# A nanobody against a putative bacterial FAD-linked oxidoreductase, one substitution at a time

The target is a putative FAD-linked oxidoreductase from bacteria, and the chain used here may be only one domain of it. The binder is a nanobody of 119 residues.

Target sequence: MQDRSLVSSLQTAVGRENVLTKKEDLICYSYDPTPNHHLPEAVVIPGNSDEVTQVMRLAYAAGVPVTPRGAGTNISGSSIPVQGGLVLAMHRFDRIIEIDTANLCAVVEAGVITAEFQSRVEALGLFYPPDPQALNMSTLGGNVATNAGGPRGFKYGVTRDYVLGFKMVLPDGRILTVGGKTVKNVTGYDLTKLFVGSEGTLGVFTELTLRLIPLPESKRTMLAVFDDILAAARSVSAVIAAKIIPTTLEYMDQEAMRLIESENA

Starting nanobody: QVKLEESGGGLVQAGRSLRLSCAASEHFFSFALLGWFRQAPGKERESVAVIILSGRHTSYADSVKGRFTISRDNAKKTLYLQMNSLKPEDTAVYYCAAISGPDDELSSWGQGTQVTVSS

Co-folded model of the target and the binder:
Amino acid sequence: MQDRSLVSSLQTAVGRENVLTKKEDLICYSYDPTPNHHLPEAVVIPGNSDEVTQVMRLAYAAGVPVTPRGAGTNISGSSIPVQGGLVLAMHRFDRIIEIDTANLCAVVEAGVITAEFQSRVEALGLFYPPDPQALNMSTLGGNVATNAGGPRGFKYGVTRDYVLGFKMVLPDGRILTVGGKTVKNVTGYDLTKLFVGSEGTLGVFTELTLRLIPLPESKRTMLAVFDDILAAARSVSAVIAAKIIPTTLEYMDQEAMRLIESENA
Amino acid sequence: QVKLEESGGGLVQAGRSLRLSCAASEHFFSFALLGWFRQAPGKERESVAVIILSGRHTSYADSVKGRFTISRDNAKKTLYLQMNSLKPEDTAVYYCAAISGPDDELSSWGQGTQVTVSS
Repeated sequence: MQDRSLVSSLQTAVGRENVLTKKEDLICYSYDPTPNHHLPEAVVIPGNSDEVTQVMRLAYAAGVPVTPRGAGTNISGSSIPVQGGLVLAMHRFDRIIEIDTANLCAVVEAGVITAEFQSRVEALGLFYPPDPQALNMSTLGGNVATNAGGPRGFKYGVTRDYVLGFKMVLPDGRILTVGGKTVKNVTGYDLTKLFVGSEGTLGVFTELTLRLIPLPESKRTMLAVFDDILAAARSVSAVIAAKIIPTTLEYMDQEAMRLIESENA
Repeated sequence: QVKLEESGGGLVQAGRSLRLSCAASEHFFSFALLGWFRQAPGKERESVAVIILSGRHTSYADSVKGRFTISRDNAKKTLYLQMNSLKPEDTAVYYCAAISGPDDELSSWGQGTQVTVSS
């Protein structure tokens, strides 16, 4: 009775088609295919911040945990759902609200696919360096929640270094706004750093303000093969000493050894 | 407007502990977040720890994780920062703050309390 009342209230808040309760649908939001995988009670797919606020208030009143998810069921690196709670799928938050080329920033909704955003800003001569491992599948909100890094983290830093502000719906349904494009200096400090990497424990990101940099002129990757590991190690030191800062630096085994070199960090 | 007053600072040897307190003039329920911040000489103010109204949601700066614990007592209207295994780089003026929602930024500051950690 109480579970059906919560589902009915959620359906009123986001629309019946945006509340998934069938086992086959719930399994799609589990990354563990074993018989012991964790299933949510429901998956909820809000379309705007007001709907997120209503869902969070309903869950809070019911004492039900909420796990935010990026775009859909195949996202690597997403948090595993808590058994018996709600999954809040953010993929309808997919708008790039503004790309401000003059101020080198963008305002985006949290469900925007990271690779799509990067492609969009690169077409304008700009660059968003964070490159999480599942780039084509991860969302900007998910990357912020996990403070995702990747091969480019060496030169450009990680997601936290590119968050200028955000909007978040807190567990009790209140909206928190931190930083942003034009709202600065009143708080004057790095509160964003405490929320980036929170893995959804502090609330649900709905909107992000992200820093951009000018697109680098070129990218070069090289493979260098060495006869012994000491020679390979010395080459890394020589690269750094020559003030060549790779974006990514990786090492592979002697038997199929490669020195992978990419964009400067 | 909520008045906030920090206390519990002082001079302490590295490796020791301090507990900071922040007394509020009214209950915390009107705020989205409570937090501790610090400012070392010649540096910008930085966030140290935050706690969400529910009391079960906290976040810490990387430099203090595992050493500091933020907590609150709603009945006493008091926010705490338990600081263990103190290091000289923790030397700063520590501030508590209340952050209102929705859409409000930082609402109130305390006056600060000096923490000095000697080696």

Residues in both chains are numbered sequentially from the first one shown, not by an antibody scheme. Everything below, poses and outcomes alike, was computed from predicted structures and their interfaces; nothing was measured.

The starting design sat over a largely nonpolar patch of the target with polar edges. In CDR1, Leu33 lay against the target's Leu176 and Phe195, while the backbone of Ser30 hydrogen-bonded to the target's Arg174. In CDR2, Val50 and Ser59 met Leu194, Ile52 reached Leu170 and Leu202, and His57 sat by Pro171 and Thr201. In CDR3, Leu106 covered Thr187 and Tyr189. At the rim, binder Asp62 formed a salt bridge with target Arg160. Each mutant below was compared with the parent sequence, meaning the best design up to that point.

## Val50 to Thr

Val50, in CDR2, rested its small nonpolar side chain against the target's Leu194. Val50 to Thr, applied to this binder, was predicted to yield a much looser binder of the target, so the parent sequence stayed as it was. The mutant had no reliable predicted placement, which leaves no new contacts to read. Threonine is about the size of valine but more polar, probably a poorer match for a leucine.

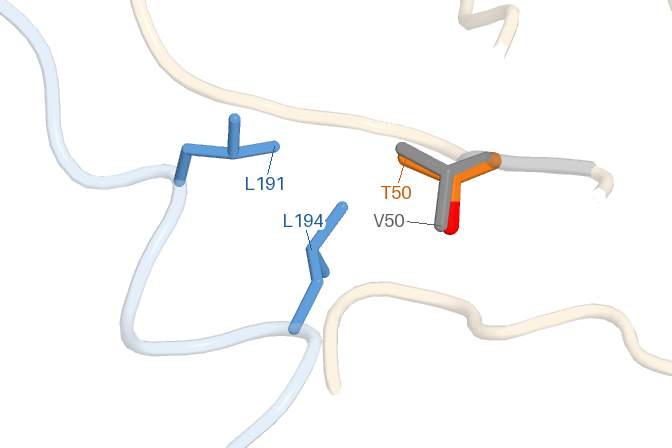
Close-up of Val50 to Thr laid onto the earlier design's pose, with the old side chain in gray, the new one in orange and the target's Leu191 and Leu194 in blue. These views use one predicted model apiece and draw its polar contacts as dashes; the text counts only contacts that most of the models share.

## Phe29 to Ile with Leu106 to Val

Phe29, in CDR1, had no steady contact with the target. Leu106, in CDR3, lay against the target's Thr187 and Tyr189. The mutant with both substitutions was expected to bind the target far less avidly than the parent sequence, which was kept. Again the prediction settled on no dependable pose. Valine is shorter than leucine and may have covered Tyr189 less well, but the two changes came together and neither can be blamed alone.

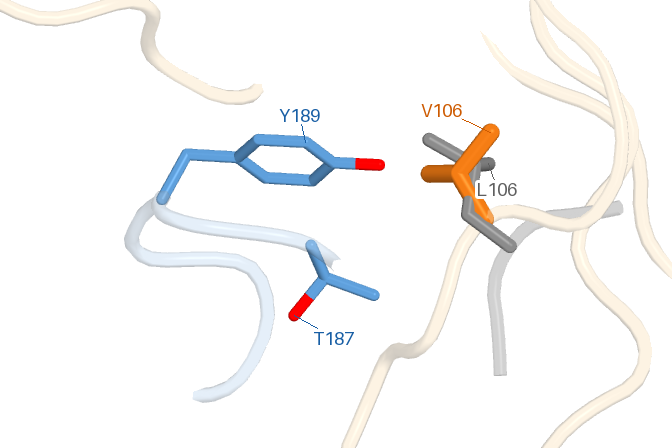
Close-up of Leu106 to Val laid onto the earlier design's pose, with the target's Thr187 and Tyr189.

## Leu33 to Tyr

Leu33, in CDR1, was in contact with two nonpolar target residues, Leu176 and Phe195. Predicted annotation for Leu33 to Tyr: strongly affinity-reducing. The substitution was dropped. No trustworthy arrangement of the mutant emerged. Tyrosine is bulkier than leucine and carries a polar hydroxyl, and either feature could have suited this nonpolar spot badly.

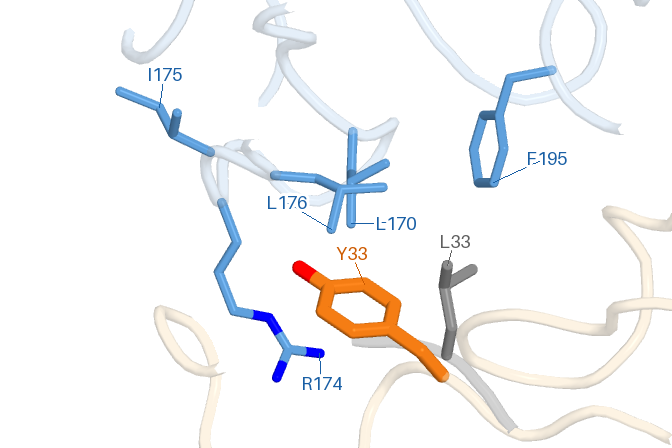
Close-up of Leu33 to Tyr, with the target's Leu170, Arg174, Ile175, Leu176 and Phe195.

## Asp104 to Arg with Leu106 to Val

Both residues are in CDR3. Asp104 made only a light contact with the target's Thr177, and Leu106 still covered Thr187 and Tyr189. With these two substitutions made, binding to the target was predicted to be much poorer, and the parent sequence stood. The mutant's position on the target could not be predicted with confidence. One change reversed a charge and the other shortened a nonpolar side chain; either might have hurt, and this pairing cannot separate them.

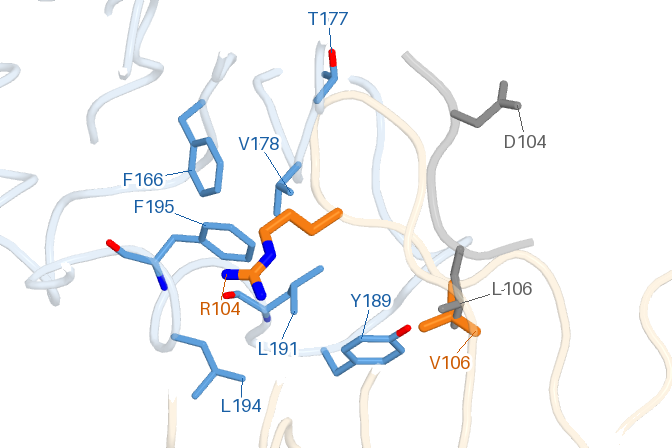
Close-up of Asp104 to Arg and Leu106 to Val laid onto the earlier design's pose, with target residues including Thr177, Val178, Tyr189 and Leu191.

## Gly55 to Asn with Leu106 to Phe

Gly55, in CDR2, had no steady contact with the target, and Leu106 held its place against Thr187 and Tyr189. Gly55 to Asn plus Leu106 to Phe, applied to this binder, was predicted to yield a tighter binder of the target, and the double mutant became the new parent sequence.

Asn55 still touched nothing steadily. Phe106 kept Thr187 and exchanged Tyr189 for Leu191. Elsewhere, the backbones of binder Pro102 and target Thr177 formed a hydrogen bond, and Leu53 reached Tyr60, while Ser59 lost Leu194. The larger aromatic ring probably suited this nonpolar area, though Asn55 cannot be ruled out as a contributor.

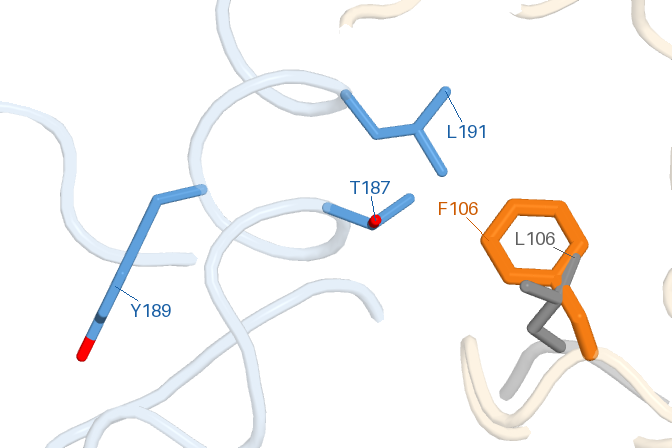
Close-up of Leu106 to Phe, with the target's Thr187, Tyr189 and Leu191.

## Leu33 to Val

In the new parent sequence, Leu33 rested on the target's Phe195. The mutant with Leu33 to Val was expected to bind the target far less avidly than the parent sequence, so leucine remained. The predicted pose was not dependable. Valine is nonpolar too, so polarity cannot be the issue; its shorter side chain may simply have filled less of the space beside Phe195.

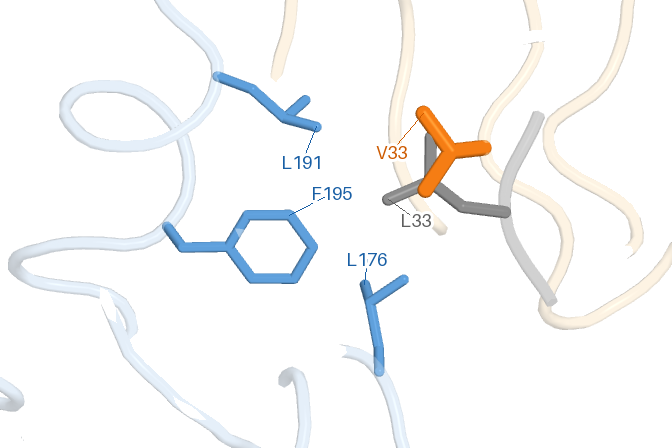
Close-up of Leu33 to Val, with the target's Leu176, Leu191 and Phe195.

## Phe29 to Leu with Ile99 to Leu

Phe29 now hydrogen-bonded through its backbone to the target's Arg174, and Ile99, in CDR3, lightly touched Leu176 and Leu191. Predicted annotation for Phe29 to Leu with Ile99 to Leu: strongly affinity-enhancing. Both substitutions were carried forward.

The direct contacts did not explain this. Leu29 only grazed Arg174, and Leu99 only grazed Leu176. The gains lay in CDR2, where Ile52 reached Phe195 and Ser59 regained Leu194. A subtle resettling of the binder is possible, but the credit cannot be divided between the two changes.

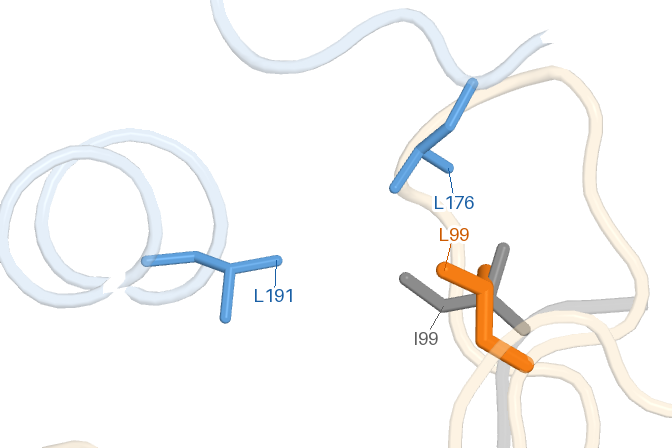
Close-up of Ile99 to Leu, with the target's Leu176 and Leu191.

## Arg56 to Trp with Ser59 to Val

Both residues are in CDR2. Arg56 lightly touched the target's Thr201. Ser59 lay against Leu194 and Leu202, and its side chain hydrogen-bonded to the backbone of Leu194. With both substitutions made, binding to the target was predicted to be poorer, and the parent sequence was retained.

Trp56 found no steady partner. Val59 kept both leucines but lost the hydrogen bond, which its side chain cannot make. That loss may have mattered, although the whole pose also shifted and Trp56 changed at the same time.

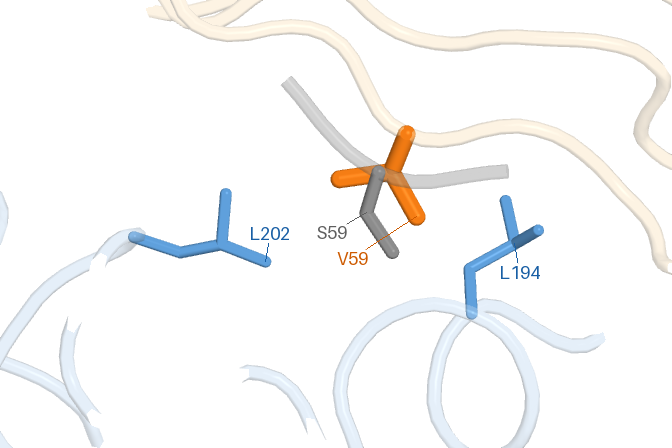
Close-up of Ser59 to Val, with the target's Leu194 and Leu202.

## Asp103 to Gln with Asp104 to Phe

Asp103 brushed the target's Leu176 and Thr177. Asp104 was by now much busier: its backbone paired with that of Thr177, its side chain hydrogen-bonded to the backbone of Gly179, and it lay against Val178 and Gly188. Asp103 to Gln plus Asp104 to Phe, applied to this binder, was predicted to yield a much looser binder of the target, so neither was kept.

Gln103 grazed Thr177, and Phe104 retained only Val178. Phenylalanine's side chain cannot form the hydrogen bond that aspartate had made to Gly179, a likely part of the cost, though Gln103 may have contributed.

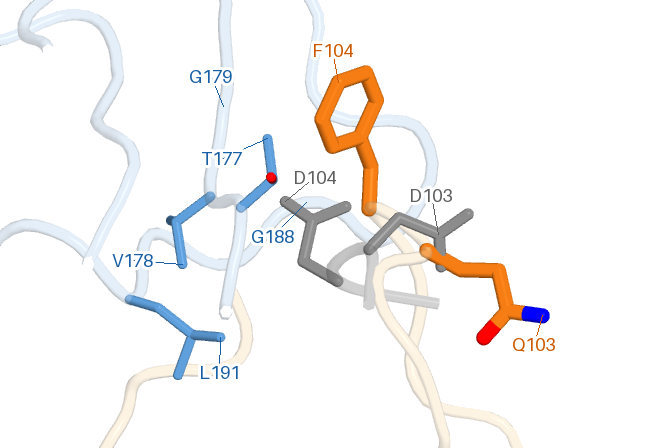
Close-up of Asp104 to Phe and Asp103 to Gln, with the target's Thr177, Val178, Gly179, Gly188 and Leu191.

## Leu29 to Thr with Phe31 to Tyr

These CDR1 residues both faced the target's Arg174: Leu29 lightly, Phe31 through a backbone hydrogen bond. The mutant with both substitutions was expected to bind the target less avidly than the parent sequence, which was left unchanged.

Thr29 and Tyr31 each made only slight contact with Arg174. Ala32 moved against Arg174, and Ser47 traded its hydrogen bonds with the target's Asp190 for others with Tyr189. Such a mixture of gains and losses does not explain the result.

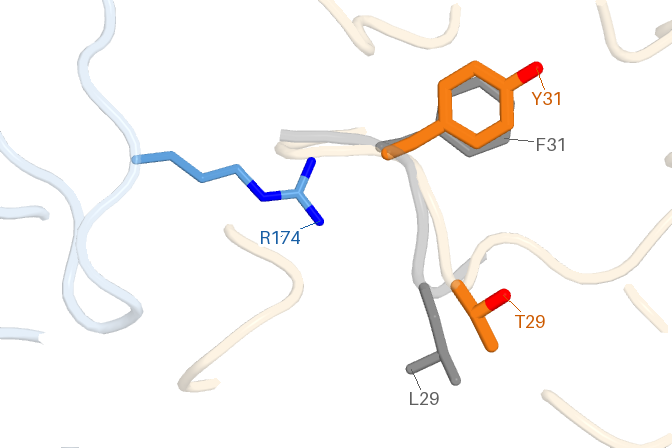
Close-up of Phe31 to Tyr and Leu29 to Thr, with the target's Arg174.

## His57 to Gly

His57, in CDR2, lay against the target's Pro171. Predicted annotation for His57 to Gly: affinity-reducing. Histidine stayed.

Gly57 had only faint contact with Thr201 and Leu202. Neighboring Ser54 and Asn55 picked up Tyr60, Asp172 and Pro171, but Leu53 let go of Tyr60 and Pro171, and Ile52 left Leu170. Glycine has no side chain to cover the surface, which probably outweighed what the neighbors gained.

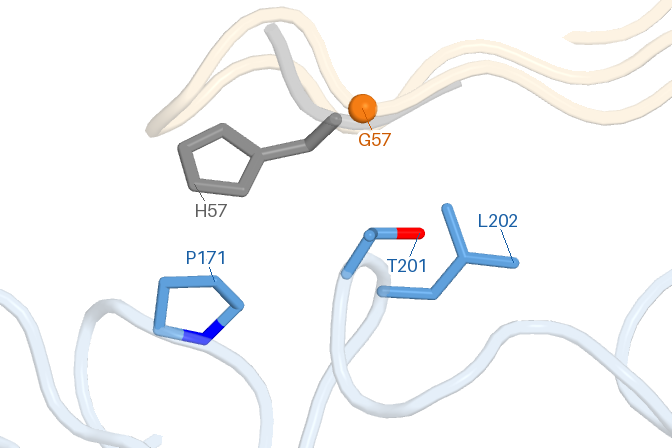
Close-up of His57 to Gly, with the target's Pro171, Thr201 and Leu202.

## Ile52 to Val with Gly101 to Glu

Ile52, in CDR2, touched three nonpolar target residues: Leu170, Phe195 and Leu202. Gly101, in CDR3, had no steady contact. With both substitutions made, binding to the target was predicted to be poorer, and the parent sequence held.

Val52 kept the two leucines but lost Phe195, while Glu101 still met nothing steadily. The shorter side chain may have cost some nonpolar contact, but the added negative charge of Glu101 cannot be excluded as a cause.

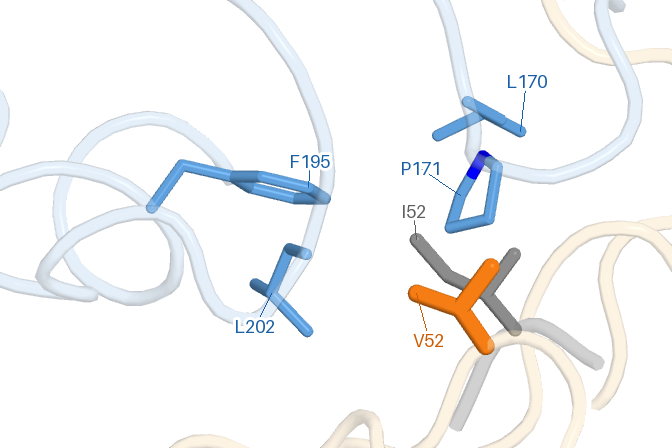
Close-up of Ile52 to Val, with the target's Leu170, Pro171, Phe195 and Leu202.

## Leu53 to Thr

Leu53, in CDR2, was in contact with the target's Tyr60, Pro171 and Asp172. Leu53 to Thr, applied to this binder, was predicted to yield a tighter binder of the target, and this mutant became the parent sequence.

Thr53 itself merely grazed Arg174. Its neighbors took over much of the surface: Ser54 met Tyr60 and Ile52 met Pro171. Phe37 moved from Thr187 to Tyr189, and Ser47 lost its hydrogen bonds to Asp190. Threonine is smaller and more polar, which may suit this mixed edge, but the contacts explain the gain only in part.

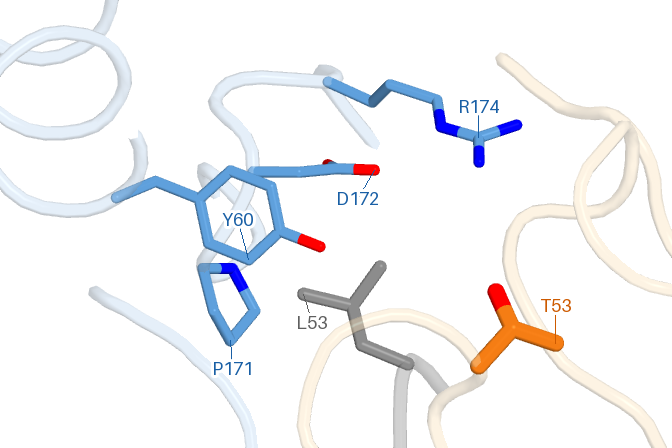
Close-up of Leu53 to Thr, with the target's Tyr60, Pro171, Asp172 and Arg174.

## Leu33 to Val, in the newer parent

Here Leu33 made light contact with the target's Leu176 and Phe195. The mutant with Leu33 to Val was expected to bind the target less avidly than the parent sequence, and leucine was kept.

Val33 sat more firmly on Leu176 but no longer met Phe195. Thr53 gained a hydrogen bond to Arg174, while three others disappeared: the one from Leu29's backbone to Arg174, and the backbone pairings of Pro102 and Asp104 with Thr177. The shorter side chain probably failed to support the same overall fit.

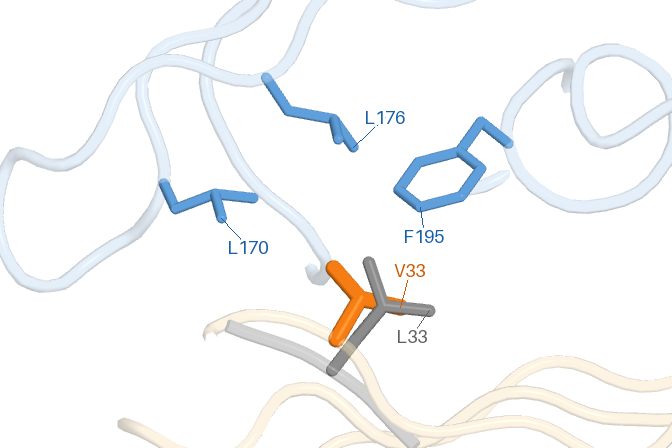
Close-up of Leu33 to Val in the newer parent, with the target's Leu170, Leu176 and Phe195.

## His57 to Gly with Asp104 to Thr

His57 now touched Thr201 and hydrogen-bonded through its side chain to that residue's backbone. Asp104 paired backbone to backbone with Thr177, used its side chain to bond to the backbone of Gly179 and its own backbone to bond to Tyr189, and lay against Val178. Predicted annotation for His57 to Gly with Asp104 to Thr: affinity-reducing. Neither was adopted.

Gly57 had only faint contact with Thr201 and Leu202. Thr104 touched Thr177 and Val178 but made none of the earlier hydrogen bonds, and Ser30 lost its own to Arg174. Lost polar contacts are the likely reason, with the share of each substitution unresolved.

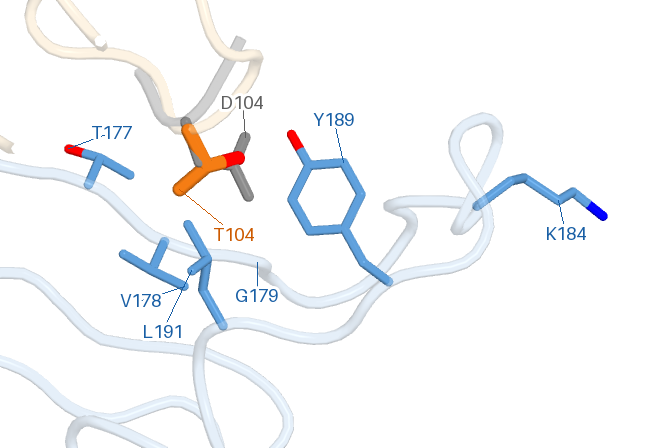
Close-up of Asp104 to Thr in the double mutant, with the target's Thr177, Val178, Gly179, Lys184, Tyr189 and Leu191.

## Asp104 to Thr alone

This mutant kept His57 and changed only Asp104, with the same contacts at stake. With Asp104 to Thr made, binding to the target was predicted to be poorer, and aspartate remained.

Thr104 rested on Thr177 alone, without the hydrogen bonds. Pro102 also lost its backbone pairing with Thr177, while Glu105 gained contact with Val186. Threonine is polar but uncharged, and apparently could not stand in for aspartate here.

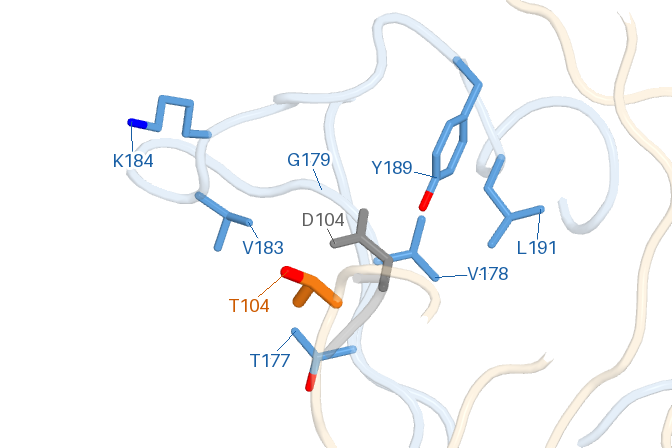
Close-up of Asp104 to Thr alone, with target residues including Thr177, Val178, Gly179, Lys184 and Tyr189.

## The best design

The best design overall was the Leu53 to Thr mutant, which also carried Phe29 to Leu, Gly55 to Asn, Ile99 to Leu and Leu106 to Phe. It was predicted to bind far better than the starting nanobody.

Final nanobody: QVKLEESGGGLVQAGRSLRLSCAASEHFLSFALLGWFRQAPGKERESVAVIITSNRHTSYADSVKGRFTISRDNAKKTLYLQMNSLKPEDTAVYYCAALSGPDDEFSSWGQGTQVTVSS

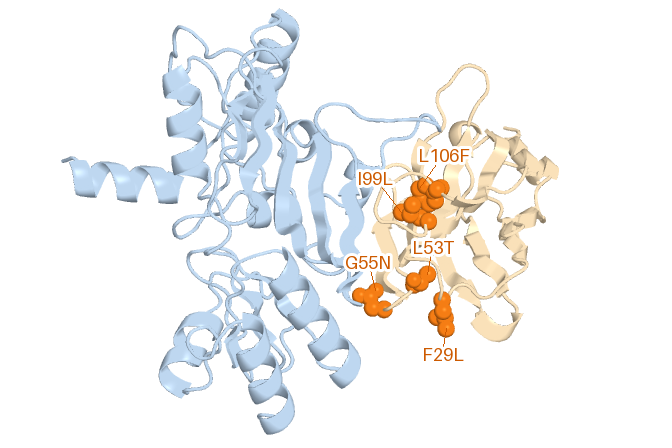
The whole final complex, with the target in pale blue, the binder in pale orange and the side chains that differ from the start shown as orange spheres.

## What this target wants from a binder

The predictions favored a nonpolar center. Position 33 called for leucine: tyrosine failed once and valine twice, so both size and polarity seemed to matter. Position 50 favored valine over threonine against Leu194. At position 52, isoleucine looked better than valine, though that test also included Glu101. Position 106 seemed to want a large aromatic side chain beside Tyr189 and Leu191; phenylalanine arrived in a favorable pair, while valine appeared only in unfavorable ones.

Around that center, specific polar groups were favored. Aspartate at 104 had the clearest support, since threonine alone was predicted to weaken binding, and the arginine and phenylalanine pairs also did poorly. Histidine at 57 was preferred to glycine. Serine at 59 was likely useful for its hydrogen bond to Leu194's backbone, but valine was tried there only alongside Trp56. At 53, small, polar threonine beat leucine. Leucines at 29 and 99 were favored as a pair, for reasons the contacts did not reveal.

The salt bridge from Asp62 to the target's Arg160 persisted in the final design and seems worth keeping, though it was never tested. What the predictions advise against is trimming or adding polarity to the nonpolar center, removing His57's side chain, or replacing Asp104.